User: What surface does this nanobody cover on its target, a DUF2218 domain-containing protein from Myxococcota? Both chains are numbered sequentially.

Target: MQQAIIRYAGSYRYDHRAALDRALAVAREQIDLEDDLATLGGGWMRCFVMRGTTVTIELAIPAVAELRFAAAEVFETLSRTAIDGLVEGKIGEQYVDYYPAGADD

Starting nanobody: QVQLVESGGGLVQAGGSLRLSCAASGAISTVRYYTWFRQAPGKEREFVAAVSARTDFTTYLPSVKGRFTISRDNAKNTVYLQMSSLKPEDTAVYYCGGLRLGGGDYGDDSNYWGQGTQVTVSS

Predicted starting complex, target first:
Amino acid sequence: MQQAIIRYAGSYRYDHRAALDRALAVAREQIDLEDDLATLGGGWMRCFVMRGTTVTIELAIPAVAELRFAAAEVFETLSRTAIDGLVEGKIGEQYVDYYPAGADD
Amino acid sequence: QVQLVESGGGLVQAGGSLRLSCAASGAISTVRYYTWFRQAPGKEREFVAAVSARTDFTTYLPSVKGRFTISRDNAKNTVYLQMSSLKPEDTAVYYCGGLRLGGGDYGDDSNYWGQGTQVTVSS
Repeated sequence: MQQAIIRYAGSYRYDHRAALDRALAVAREQIDLEDDLATLGGGWMRCFVMRGTTVTIELAIPAVAELRFAAAEVFETLSRTAIDGLVEGKIGEQYVDYYPAGADD
Repeated sequence: QVQLVESGGGLVQAGGSLRLSCAASGAISTVRYYTWFRQAPGKEREFVAAVSARTDFTTYLPSVKGRFTISRDNAKNTVYLQMSSLKPEDTAVYYCGGLRLGGGDYGDDSNYWGQGTQVTVSS
């Protein structure tokens, strides 16, 4: 049975670089080694690209519950302090996860 | 190898509160997330809340956020679901679940399940 893939894509912008750095530092602590081994891109942090005060995300993981909860933990952490942006998760063309900036979930 | 036992369900009027407990035993060091799911008659099982066993991060079904709180007591190996402002649509059997690192049970929302506890909210 083929494993479905959930693809997260989007970006978050922060008020200043230190805010971005703090959000990423917390998110890094939430990622287990097993999460990195499951990613198609060689590790979760390798899928986060920083430019100025913006982080851009393209992350592909198996659509299994433990990894979707890990993704929720990371993206809720990143979104909480972002001033703008959105990350969405898709399986095929169907949107299944939504993490807008400033979400309190 | 992980046993989960729920308790605390019952009958309550709308607007009321209940606290569910889930006692975990066995190889619990392998559990990454503890979960609550619910199932109403004739409906599919629905995610309610999860808590990370490592970081205590919590996440919720949107319709219960602000009304339900998931928490843990590590000394007692017990997970709680505090339910407040209960509505008739919260009526269901509530199941405690556990997700382990490196599972591999494709399509399952948890590796381990309890027996369930009934919550009935009257209008």

Expert: It is a mostly helical patch, with aspartates and glutamates among hydrophobic side chains. All structures and binding outcomes here are computed, with none measured.

User: The starting design has no reliable pose, so G104 in its CDR3 has no known contacts. Would G104Y be considered affinity-maturing?

Expert: Yes, predicted affinity matures, and this becomes the incumbent. The tyrosine hydrogen-bonds to target D35 and the E34 backbone, and lies against E66 and L67. Its ring and hydroxyl probably supply an anchor that glycine cannot.

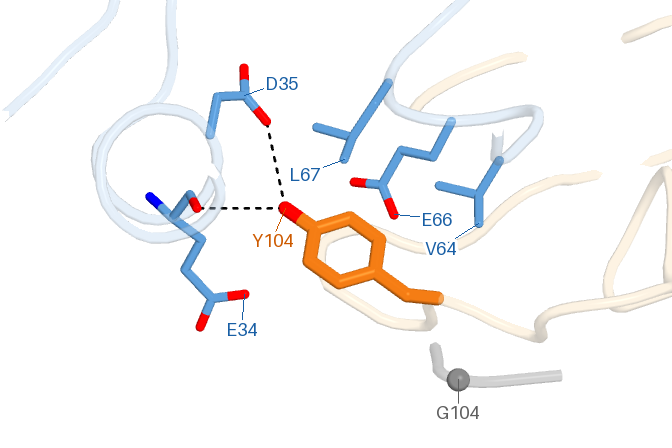
G104Y near target E34, D35, E66 and L67, with the old side chain gray, the new one orange and target residues blue. Here and below, any dashes link polar atoms that lie close in one sampled model; the text counts only contacts that most of the models share.

User: The backbone of G102 in CDR3 hydrogen-bonds to target E66. G102K: keep or toss?

Expert: Toss; predicted binding worsens sharply, leaving no dependable pose. Lysine ought to suit an acidic surface, so perhaps the loop, with its present neighbors, cannot accommodate it.

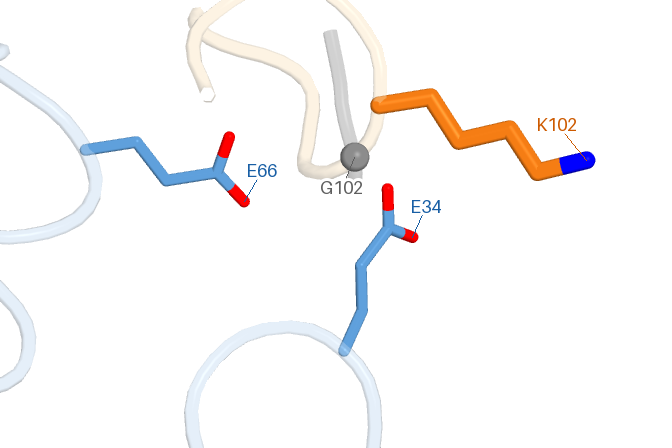
G102K near target E34 and E66.

User: Y33 in CDR1 rests on target E66 and F69 and hydrogen-bonds to E73 and the A70 backbone. L101 in CDR3 touches target D32. Are Y33M and L101N together likely to hurt?

Expert: Yes, they likely hurt a lot, and the pose becomes uncertain. Methionine cannot reproduce tyrosine's hydroxyl bonds, a plausible cause, though the swaps are not separated.

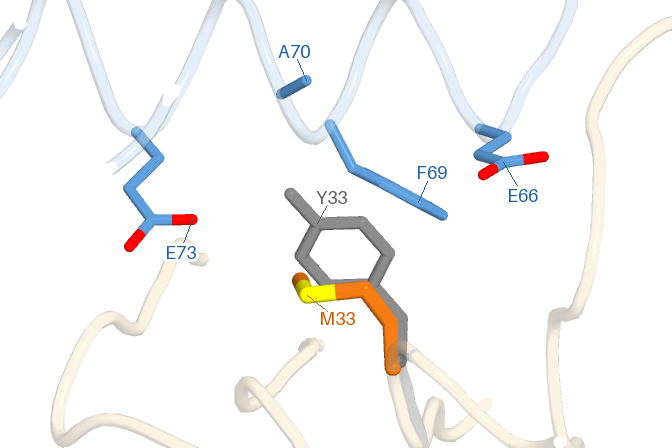
Y33M near target E66, F69, A70 and E73.

User: The nanobody's Y104 contacts target E34, D35, E66 and L67. Would Y104E mature affinity?

Expert: No, predicted affinity erodes severely, with no trustworthy placement. Glutamate gives up the ring and brings negative charge among target carboxylates, which probably repel it.

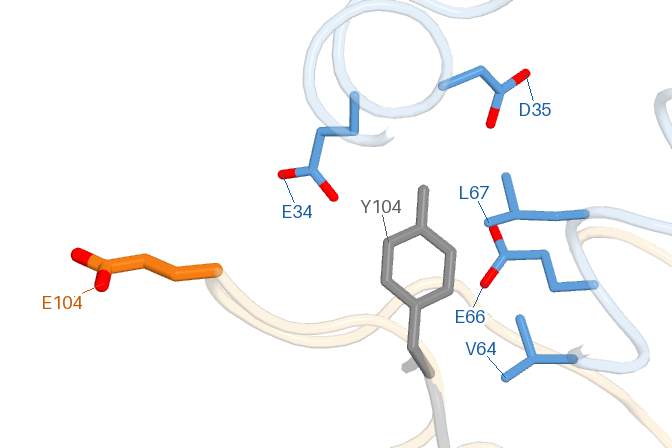
Y104E near target E34, D35, E66 and L67.

User: F57 in CDR2 sits against target A72, E73 and E76. In CDR3, L99 touches target A65 and F69, R100 grazes E66, and Y106 meets Q3, P62 and V64. Keep or toss F57Y, L99Y, R100N and Y106L together?

Expert: Toss; modelled binding is far worse and the pose unresolved. Crowding near target F69 or losing a positive charge could contribute, but no swap can be singled out.

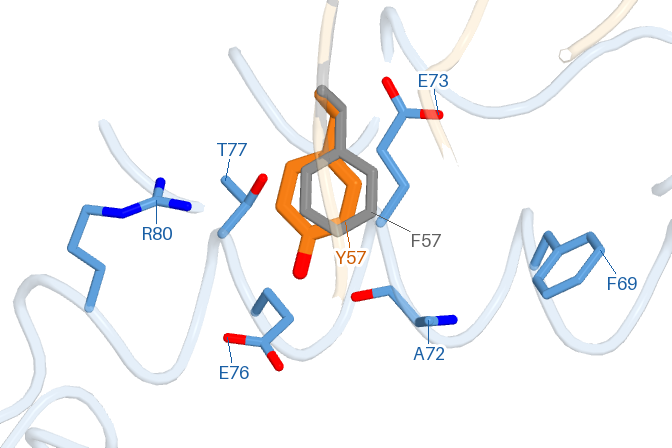
F57Y near target F69, A72, E73 and E76.

User: R32 in CDR1 forms salt bridges with target D35 and E66, also leaning on the latter. Is R32Y likely to hurt?

Expert: Yes, a large loss is expected, and no convincing complex emerges. Neutral tyrosine cannot form salt bridges, suggesting that this acidic spot needs the positive charge.

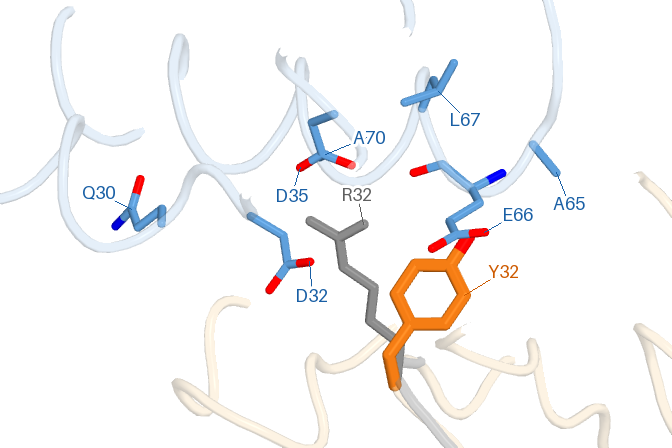
R32Y near target D32, D35 and E66.

User: T59 in CDR2 touches target F69, while Y104 lies by target E34, D35, E66 and L67. Would T59Y with Y104L mature affinity?

Expert: No, computed affinity falls steeply and the docking is unreliable. Leucine lacks the hydroxyl of Y104, and a ring at 59 might crowd target F69; either could be responsible.

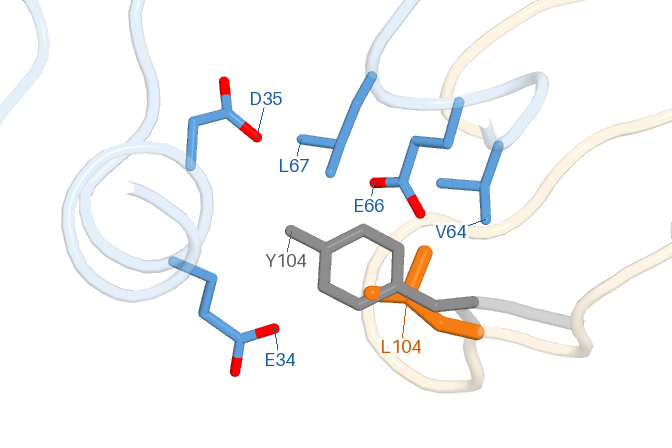
Y104L near target E34, D35, E66 and L67.

User: F57 covers target A72, E73 and E76, and the backbone of G103 in CDR3 bonds to target E66. F57L with G103N: keep or toss?

Expert: Toss; predicted binding drops heavily, without a settled pose. Leucine offers less flat surface and asparagine may strain the loop, but this design cannot distinguish those explanations.

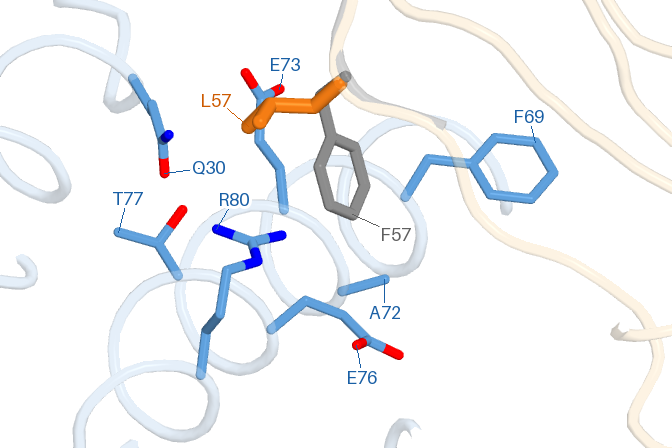
F57L near target A72, E73 and E76.

User: T35 in CDR1 rests against target F69. Would T35M hurt the interaction?

Expert: Yes, it likely hurts badly, and the nanobody has no clear position. The longer methionine may take up room that the target's ring needs.

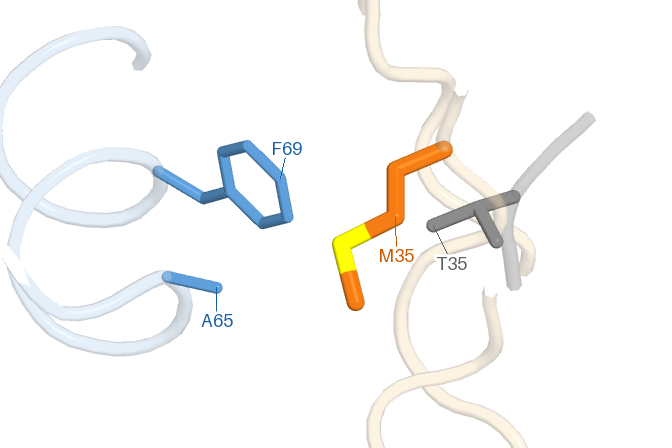
T35M near target A65 and F69.

User: Y34 in CDR1 has no consistent target contact, and L101 touches target D32. Would Y34W with L101K be affinity-maturing?

Expert: Yes, predicted affinity rises, making this the incumbent. W34 still has no lasting contact and K101 only brushes target E66, but the nanobody's R32 gains packing and a salt bridge with target D32. Added positive charge or a shifted CDR1 could explain it; neither swap is isolated.

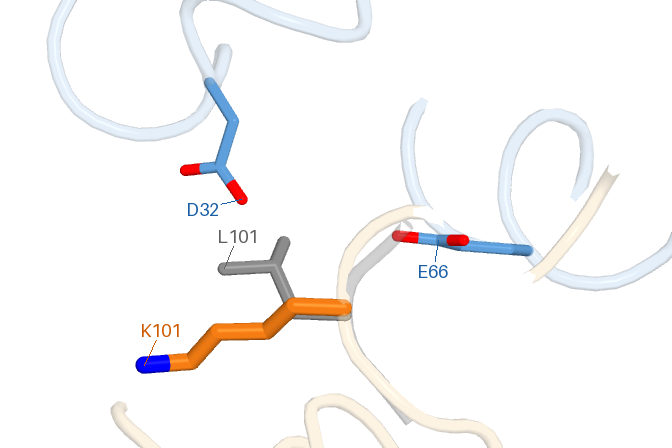
L101K near target D32 and E66.

User: R54 in CDR2 forms a salt bridge with target D32. R54K: keep or toss?

Expert: Either. Predicted binding is about the same, so the incumbent keeps R54. Lysine preserves the bridge, suggesting that charge is what counts here. Elsewhere, the nanobody's R32 trades target D35 for D36 and loses its Q30 backbone bond and D32 packing, while K101 pairs with target D32 and T55 meets target E73.

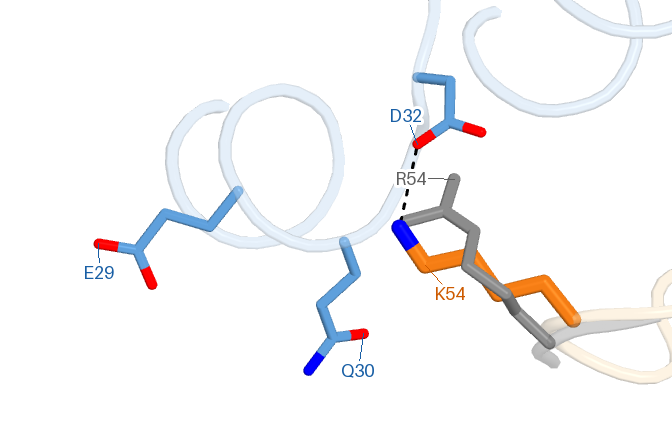
R54K near target E29, Q30 and D32.

User: F57 still lies on target A72, E73 and E76. Is F57L alone likely to hurt?

Expert: Yes, the predicted damage is large, with no credible pose. Hydrophobicity alone seems insufficient; the flat ring probably fits this helix better than a branched chain.

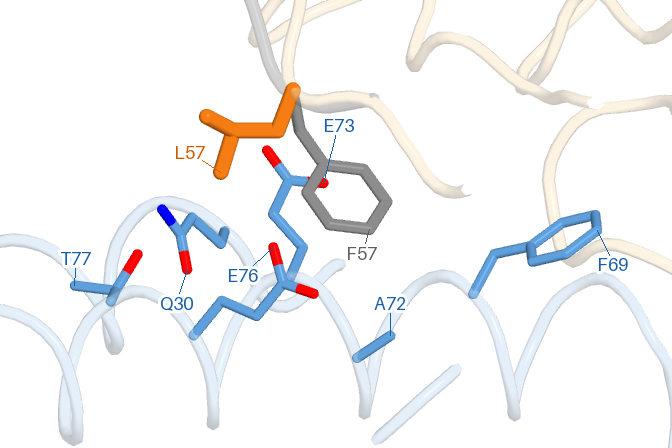
F57L near target A72, E73 and E76.

User: Would F57M, replacing that same ring against target A72, E73 and E76, mature affinity?

Expert: No, modelled affinity erodes greatly and the placement is doubtful. A flexible chain apparently cannot stand in for the rigid aromatic face either.

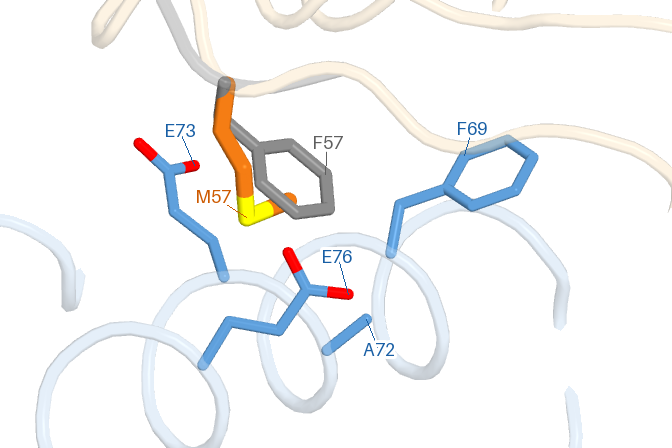
F57M near target F69, A72, E73 and E76.

User: In CDR3, L99 touches target A65 and F69, the G102 and G103 backbones bond to target E66, and N111 has no regular contact. Keep or toss L99I, G102K, G103S and N111S together?

Expert: Keep; predicted binding improves, and this is the new incumbent. I99 nestles against target E66 and F69. K102 forms a salt bridge with target D35 and hydrogen-bonds to T39. Both backbone bonds to target E66 survive, S103 adds a side-chain bond to it, and S111 has no stable contact. The nanobody's R32 leaves target D32 and Q30 for D36, while R54 picks up Q30.

G102K fares badly alone in the earlier design, so its effect seems to depend on its neighbors. The added polar bonds plausibly help, but the credit belongs to the set.

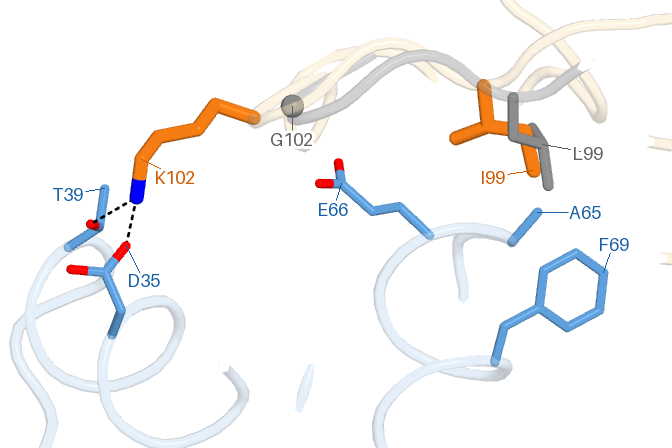
L99I and G102K near target D35, T39, E66 and F69.

User: F57 now touches target A72 and E73. Is F57R likely to hurt?

Expert: Yes, it likely hurts severely, leaving the pose undetermined. Despite the nearby target glutamates, positive charge apparently cannot compensate for the ring's packing.

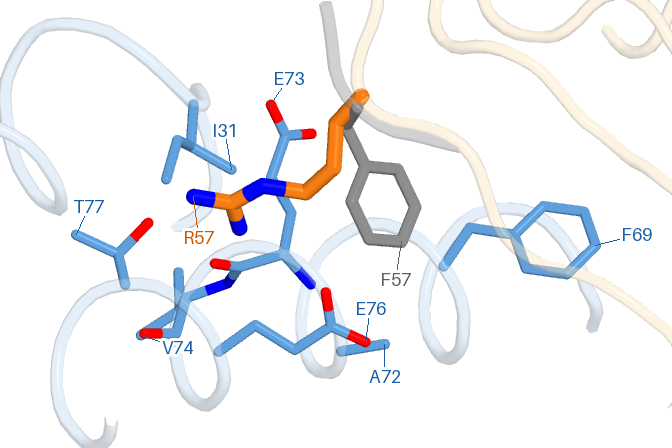
F57R near target A72, E73 and E76.

User: F57 meets target A72 and E73, and I99 meets target E66 and F69. In CDR3, D105 grazes target Q3 and G107 grazes target V64. Would F57L, I99L, D105Q and G107S together mature affinity?

Expert: No, predicted affinity plunges, with no secure pose. F57L is the natural suspect given its earlier result alone, though the others may contribute.

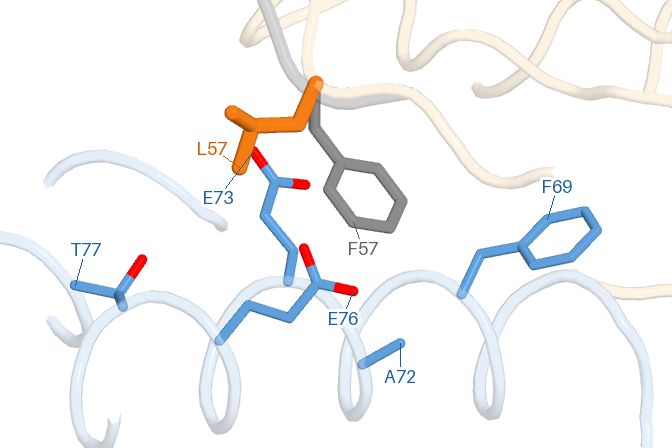
F57L near target F69, A72 and E73.

User: The nanobody's D105 makes only glancing contact with target Q3. D105L: keep or toss?

Expert: Keep; computed binding improves, and it takes over as incumbent. Leucine settles against target T39, and the nanobody's T55 gains packing on target E73. The swap probably helps by adding nonpolar contact and removing negative charge near an acidic surface.

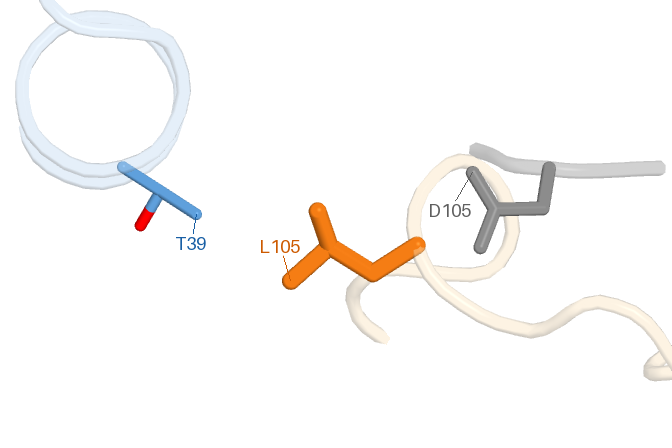
D105L near target T39.

User: R32 pairs with target D36 and E66, and S103 hydrogen-bonds to target E66. In CDR2, A50 touches target F69 and S52 skims E73. Are R32L, A50R, S52Y and S103N together likely to hurt?

Expert: Yes, predicted binding is much weaker, and no firm pose remains. Losing the R32 salt bridges fits the R32Y result, but bulk at 50 and 52 or the change at 103 could also matter.

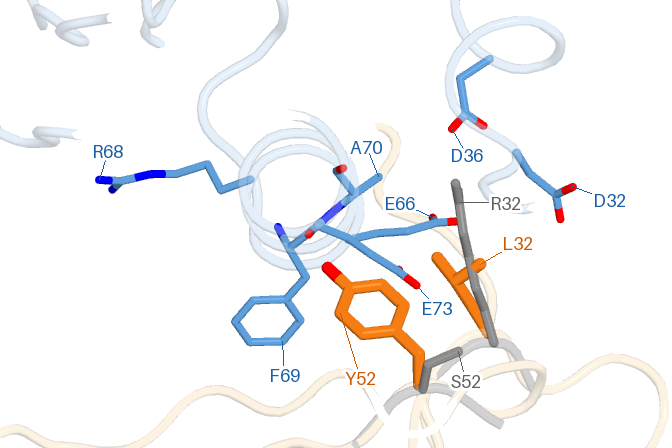
R32L and S52Y near target D36, E66, F69 and E73.

User: Which design is best overall?

Expert: The incumbent carrying Y34W, L99I, L101K, G102K, G103S, G104Y, D105L and N111S. Its modelled interface is confident, and its predicted binding is far better than the start's.

Final nanobody: QVQLVESGGGLVQAGGSLRLSCAASGAISTVRYWTWFRQAPGKEREFVAAVSARTDFTTYLPSVKGRFTISRDNAKNTVYLQMSSLKPEDTAVYYCGGIRKKSYLYGDDSSYWGQGTQVTVSS

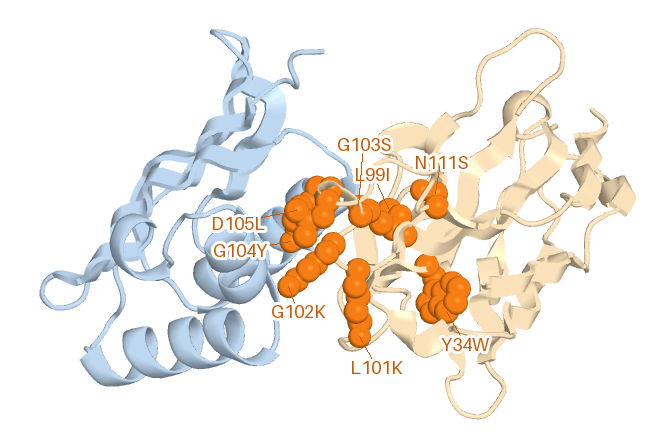
The whole final complex, with the target pale blue, the nanobody pale orange and side chains that differ from the start as orange spheres.

User: What does this target want from a binder?

Expert: The predictions favor positive charges and hydrogen-bond donors facing its acidic residues. The nanobody's R32 pairs with target D36 and E66, and R54, where lysine also serves, pairs with target D32. In the final loop, K102 reaches target D35, and S103 bonds to target E66.

They also favor aromatic rings at nanobody positions 33, 57 and 104. Y33 spans target E66 to E73, F57 covers target F69, A72, E73 and E76, and Y104 now bonds to target D36 while touching L40, E66 and L67. The nanobody's F47, A50, T59 and I99 help enclose target F69, and nonpolar L105 suits target T39.

The predictions argue against trading the ring at nanobody position 57 for a chain, removing the charge at 32, placing acid at 104 or 105, and adding bulk at 35. Positive charge seems to help only where the side chain also fits.